# Mutants of a nanobody designed against acylphosphatase

Target, acylphosphatase: MGLKQVQIFVRGRVQGVFFRASTQRESRRLGLSGWVRNRPDGGVEILAEGEEDQLKELASWAHRGPSAARVERVDVRWRSFSGDYFDFRIVE

Starting nanobody (numbered sequentially): DVQLVESGGGLVQPGGSLRLSCAASGFTIITNKMGWFRQAPGKEREFIGAIYRSEGYTFYAVSEKGRFTISRDNSKNTLYLQMNSLRPEDTAVYYCAANVKNEDKDWYDLYWGQGTLVTVSS

Predicted starting complex, target first:
Amino acid sequence: MGLKQVQIFVRGRVQGVFFRASTQRESRRLGLSGWVRNRPDGGVEILAEGEEDQLKELASWAHRGPSAARVERVDVRWRSFSGDYFDFRIVE
Amino acid sequence: DVQLVESGGGLVQPGGSLRLSCAASGFTIITNKMGWFRQAPGKEREFIGAIYRSEGYTFYAVSEKGRFTISRDNSKNTLYLQMNSLRPEDTAVYYCAANVKNEDKDWYDLYWGQGTLVTVSS
């Protein structure tokens, strides 16, 4: 019942600063599944699923990001759990 | 030490059934996400489905829904995959996987078994 999916769009100075690697590490630490990618518009897109409380923690982390990042905006969209992902991967 | 050992693979005729087991040691399966994968010759490892922690919710890849059932026996610390209506395309090495929390490092690590071969032959 607590399983959800979240789509997170991160904008700012967020590419080339280890954002994707840091997201993978954070998601694995939280036991979340899904993926992260760089977008052509310069942002980072995260799709994550798992327990709602851990997803909220990931979203909160995404507002800060890794130390080299300057996060300006985070858009969070909640969706139904799909069950399509087991691990958390960096994708293209 | 975390260990996953699959068993129950073998040769089966098309239309037949097999039940695979994954015996887990070094952690309690009820508190961790566990899943089944397979890898056919020349193909990438394919996700079949997973069973989630204490609630026991199961989820399956769309292509496998209806023929395969994931279950567990918590008293035996063992995960199962029941496969029905088997087809030659199901021939693969079947792997069990676990996302196990490392309490010392406060994160989850991914563990794999060695695999068990299923051959569906006609």

All structures and effects on binding were computed predictions; none was measured in the laboratory.

## Tyrosine 108 to serine

Predicted binding by this mutant trailed that of the starting design, the initial reference. In CDR3, Tyr108 had rested against target Leu30 and Gly31. With serine, no reliable complex was obtained, perhaps because so small a side chain could not cover that patch.

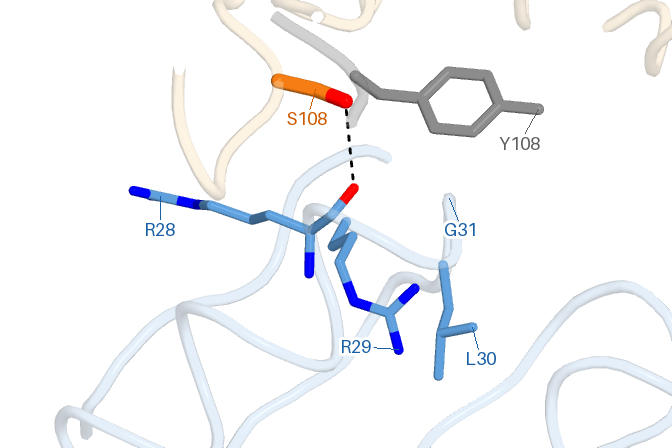
Tyrosine 108 (gray) to serine (orange), with target residues Arg28 through Gly31 (blue). The close-ups each come from a single predicted structure, whose polar contacts are dashed; the text counts only contacts that most of the models share.

## Tryptophan 107 to valine

The valine mutant was predicted to bind more strongly and became the reference. Trp107 in CDR3 had contacted target Arg29, whereas valine met both Arg28 and Arg29. A compact, nonpolar side chain may have fitted better against the aliphatic stems of these helical arginines.

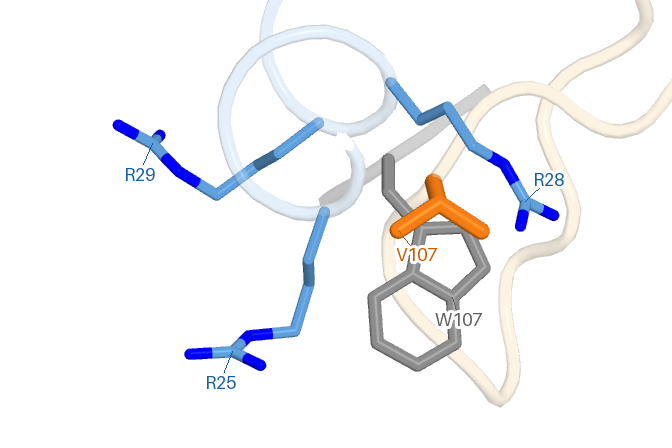
Tryptophan 107 to valine, with target Arg25, Arg28 and Arg29.

## Methionine 34 to leucine and glycine 35 to tyrosine

These CDR1 mutations yielded a binder expected to grip far less firmly than the reference. Both original residues had only grazed target Phe86, and the mutant could not be placed with confidence. Tyrosine may have crowded that ring, although the two effects were not separated.

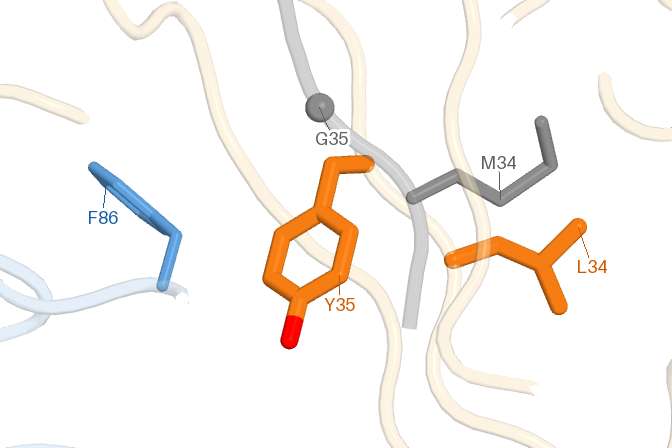
Methionine 34 to leucine and glycine 35 to tyrosine, with target Phe86.

## Glycine 35 to methionine

For this single mutation, computed binding was much lower. Gly35 had lain at the edge of target Phe86, and methionine left the binding mode uncertain. Like the tyrosine result, this suggested that a bulky side chain here took space the target ring needed.

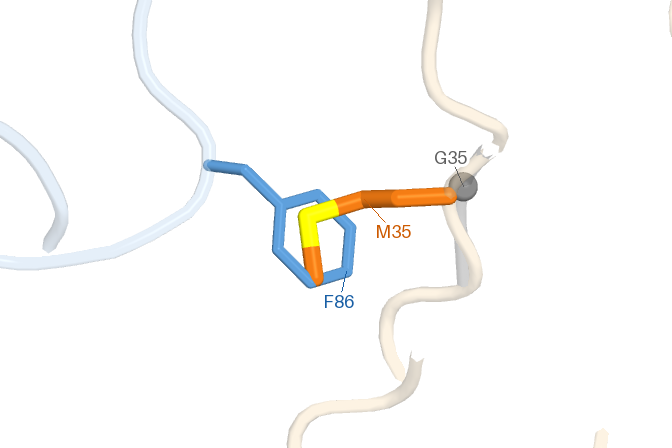
Glycine 35 to methionine, laid onto the reference pose, with target Phe86.

## Phenylalanine 59 to leucine

This CDR2 mutation was a large predicted setback. Phe59 had spanned target Leu3, Phe81 and Gly83, while leucine gave no dependable pose. Hydrophobicity alone was apparently insufficient, and the reach of a flat ring may have mattered.

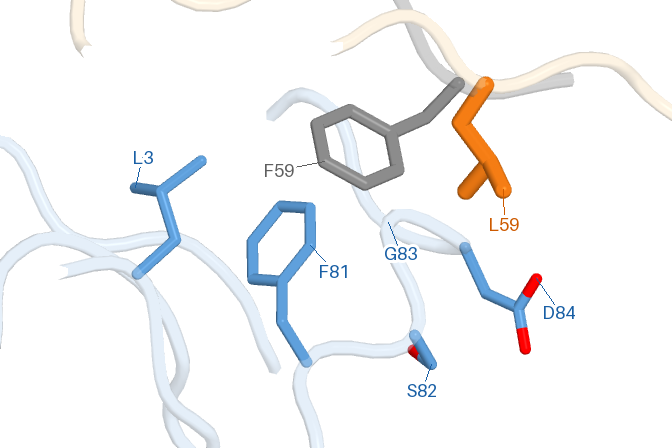
Phenylalanine 59 to leucine, with target Leu3, Phe81 and Gly83.

## Alanine 97 to phenylalanine and valine 107 to aspartate

Modelled binding by this CDR3 mutant fell far behind the reference. Ala97 had touched target Phe86, and Val107 target Arg28 and Arg29; the new contacts could not be assigned. Crowding at 97 or lost nonpolar contact at 107 could have outweighed any attraction between aspartate and the arginines.

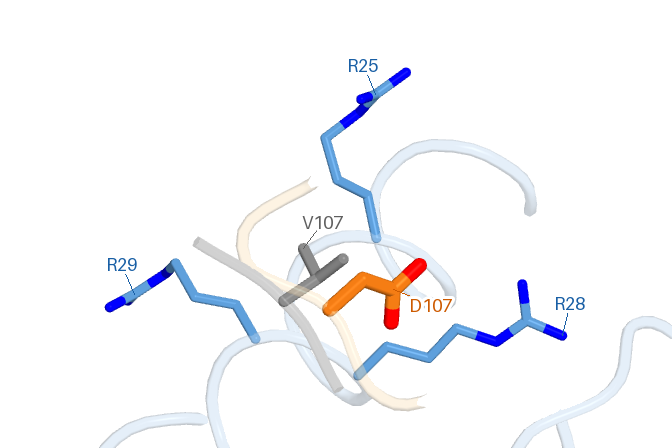
Valine 107 to aspartate, with target Arg25, Arg28 and Arg29.

## Tyrosine 108 to glutamate and leucine 110 to alanine

This mutant was predicted to bind much less strongly. Tyr108 had covered target Leu30 and Gly31 and shared a backbone hydrogen bond with Arg28, while Leu110 in CDR3 had met target Phe86 and Asp87. No convincing complex remained, possibly because both mutations removed nonpolar surface.

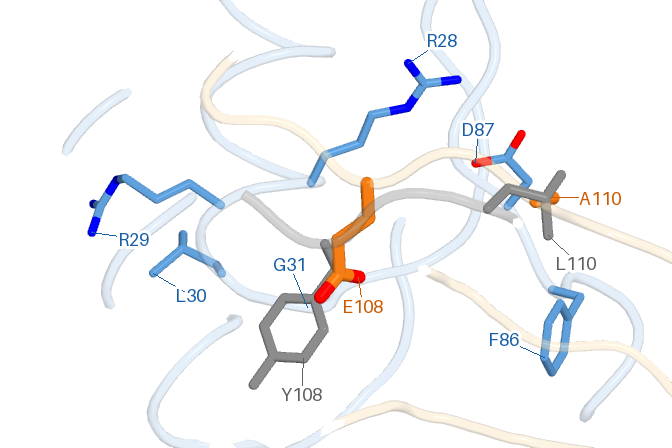
Tyrosine 108 to glutamate and leucine 110 to alanine, with target Arg28 through Gly31, Phe86 and Asp87.

## Phenylalanine 59 to tryptophan, alanine 98 to glycine and tyrosine 108 to aspartate

Together these gave a looser predicted grip than the reference. Trp59 kept target Phe81 and Gly83 but lost Leu3, and Asp108 only brushed target Arg28 and Gly31. Binder position 98 stayed marginal to target Phe86. New contacts, from Tyr57 to target Leu3 and from Asn99 to target Phe86, apparently did not compensate.

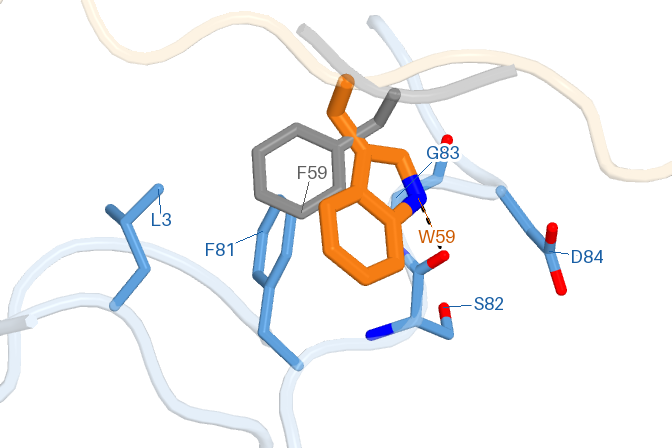
Phenylalanine 59 to tryptophan, with target Leu3, Phe81 and Gly83.

## Leucine 110 to phenylalanine

With phenylalanine, computed binding was lower. Both side chains contacted target Phe86 and Asp87, so the contacts did not explain the decline. The larger, more rigid ring may have fitted less well.

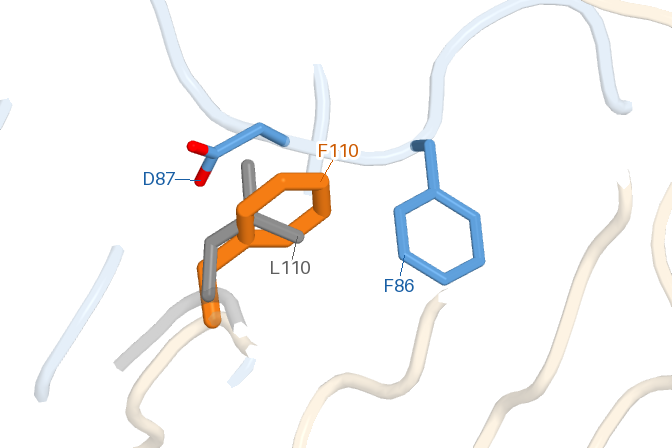
Leucine 110 to phenylalanine, with target Phe86 and Asp87.

## Alanine 98 to leucine, asparagine 99 to aspartate and aspartate 106 to tryptophan

This CDR3 combination was a major setback in the predictions. Ala98 and Asn99 had scarcely reached target Phe86, and Asp106 had only skimmed target Arg29. The mutant's pose was unresolved, which the loss of such faint contacts could hardly explain; added bulk may have disturbed the loop.

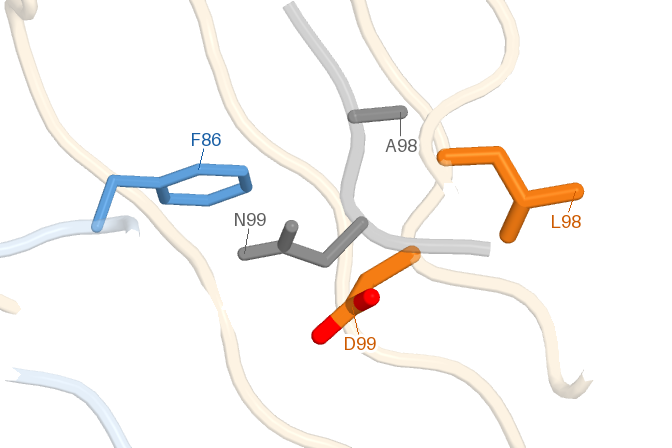
Alanine 98 to leucine and asparagine 99 to aspartate, with target Phe86.

## Asparagine 99 to tyrosine, lysine 105 to threonine and aspartate 106 to glycine

Predicted binding resembled that of the reference, which was retained. Tyr99 reached target Gly31 and hydrogen-bonded to the backbone of target Leu32. Binder position 105 still lacked a steady contact, and 106 stayed marginal to target Arg29. The new contacts either added little or were offset by the other mutations.

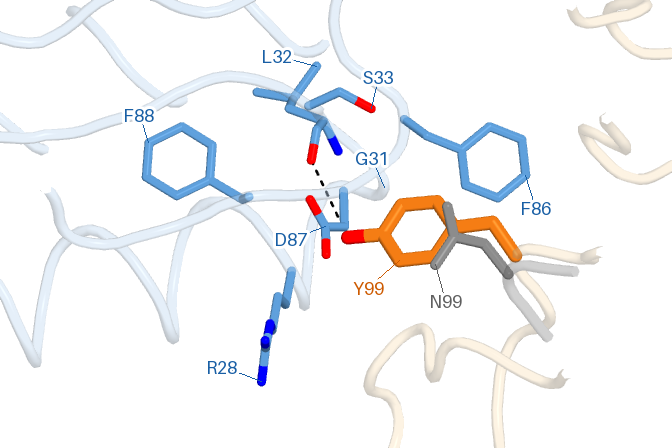
Asparagine 99 to tyrosine, with target Gly31, Leu32 and Phe86.

## Asparagine 99 to tyrosine and leucine 110 to valine

This mutant was predicted to bind far more strongly, and both mutations entered the reference. Tyr99 again bonded to the target Leu32 backbone and now lay against target Gly31, Phe86 and Asp87. Val110 kept leucine's partners. Binder Lys33 gained a hydrogen bond to the target Tyr85 backbone, while framework Phe47 lost target Phe86. The smaller valine may have let tyrosine settle in, but neither mutation was tested alone.

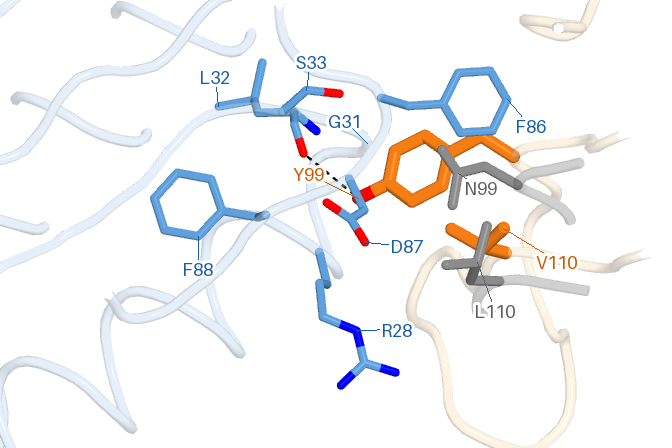
Asparagine 99 to tyrosine and leucine 110 to valine, with target Gly31, Leu32, Phe86 and Asp87.

## Arginine 53 to valine, alanine 97 to valine and tyrosine 108 to tryptophan

These mutations yielded a much weaker modelled grip. Arg53 in CDR2 had formed a salt bridge with target Glu51, Ala97 had adjoined target Phe86, and Tyr108 had engaged target Arg28, Leu30 and Gly31. The mutant had no trustworthy pose, so the lost charge could not be distinguished from possible crowding at 97 or 108.

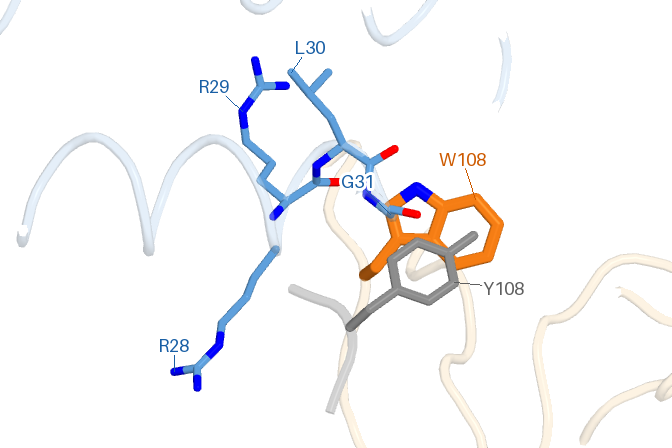
Tyrosine 108 to tryptophan, with target Arg28 through Gly31.

## Arginine 53 to tryptophan, tyrosine 99 to glutamate and tyrosine 108 to phenylalanine

For this mutant, predicted binding was higher, and it became the reference. Trp53 made no steady contact, so the salt bridge to target Glu51 appeared dispensable. Glu99 retained only target Phe86, and Phe108 kept target Gly31 and the backbone-to-backbone bond with Arg28 but lost Leu30.

Elsewhere, binder Asn32 gained a hydrogen bond to the target Gly31 backbone, and Phe47 gained target Tyr85 and Phe86. Binder Lys33, Tyr52 and Asp109 lost their links to target Tyr85, Phe81 and Arg28, respectively. This mixed exchange did not clearly explain the gain or credit any one mutation.

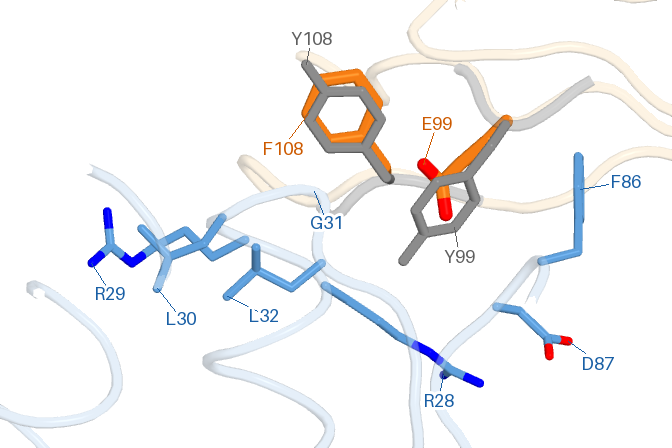
Tyrosine 99 to glutamate and tyrosine 108 to phenylalanine, with target Arg28, Gly31 and Phe86.

## Alanine 50 to tyrosine and phenylalanine 59 to serine

This CDR2 pair was a large computed setback. Tyr50 kept alanine's contact with target Phe86 and added Gly83; Ser59 hydrogen-bonded to the target Gly83 backbone but lost Phe81. Binder Tyr57 picked up target Phe81, yet Phe47 lost target Tyr85 and Phe86, and Tyr52 lost target Met1. Tyr50 may have displaced its neighbour Phe47, while serine probably could not replace a ring.

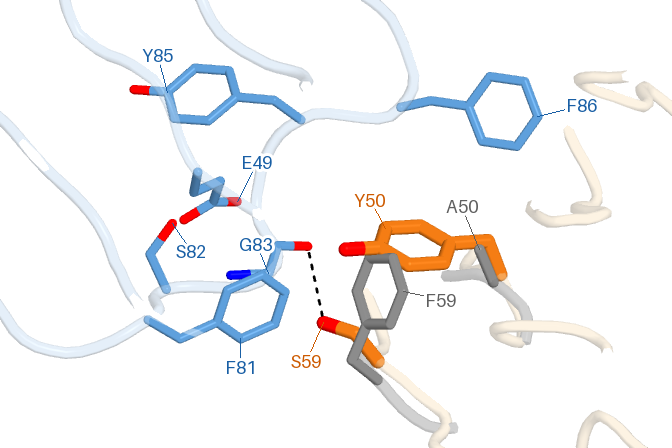
Alanine 50 to tyrosine and phenylalanine 59 to serine, with target Phe81, Gly83, Tyr85 and Phe86.

## Phenylalanine 108 to glutamine and valine 110 to leucine

Predicted binding by this mutant fell short of the reference. Gln108 kept phenylalanine's contacts and also leaned on target Arg28, and Leu110 touched target Asp87 as well as Phe86. However, Asn32 lost its bond to target Gly31, and Val107 left target Arg28 and Arg29, losses that may have outweighed the additions.

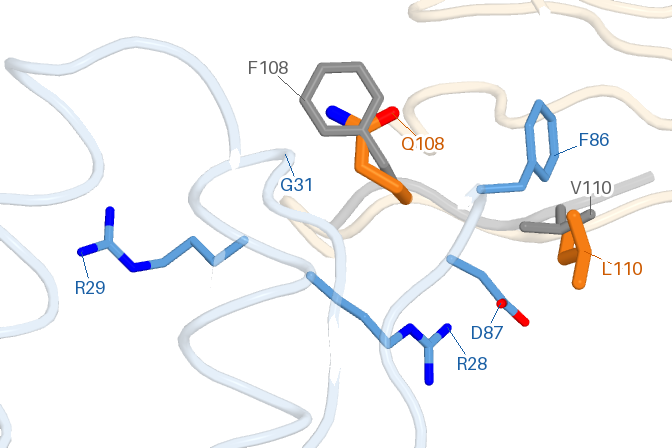
Phenylalanine 108 to glutamine and valine 110 to leucine, with target Arg28, Gly31, Phe86 and Asp87.

## The resulting design

The best design carried arginine 53 to tryptophan, asparagine 99 to glutamate, tryptophan 107 to valine, tyrosine 108 to phenylalanine and leucine 110 to valine. Its interface was modelled with confidence, and its predicted binding far surpassed that of the starting nanobody.

Final sequence: DVQLVESGGGLVQPGGSLRLSCAASGFTIITNKMGWFRQAPGKEREFIGAIYWSEGYTFYAVSEKGRFTISRDNSKNTLYLQMNSLRPEDTAVYYCAAEVKNEDKDVFDVYWGQGTLVTVSS

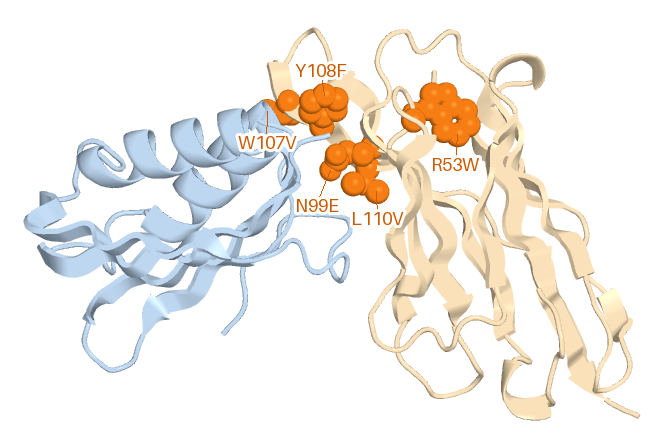
The final complex, with the target pale blue, the binder pale orange and the mutated side chains as orange spheres.

## What the predictions favored

The predictions favored enclosing target Phe86 with binder Lys33, Phe37, Phe47, Ala50, Ala97, Glu99 and Val110. They favored keeping Gly35 small, and probably Ala50 and Ala97 too, although those were enlarged only alongside other mutations. A modest aliphatic residue suited position 110, while 99 accepted tyrosine or glutamate.

Around this core, they favored phenylalanine at 59 against target Phe81 and Gly83, compact valine at 107 against target Arg28 and Arg29, and phenylalanine or tyrosine at 108 over target Gly31. They disfavored added bulk at 35, 50, 97 and 110, loss of the ring at 59, and polar, nonaromatic residues at 108. Close fit appeared to matter more than the salt bridge to target Glu51.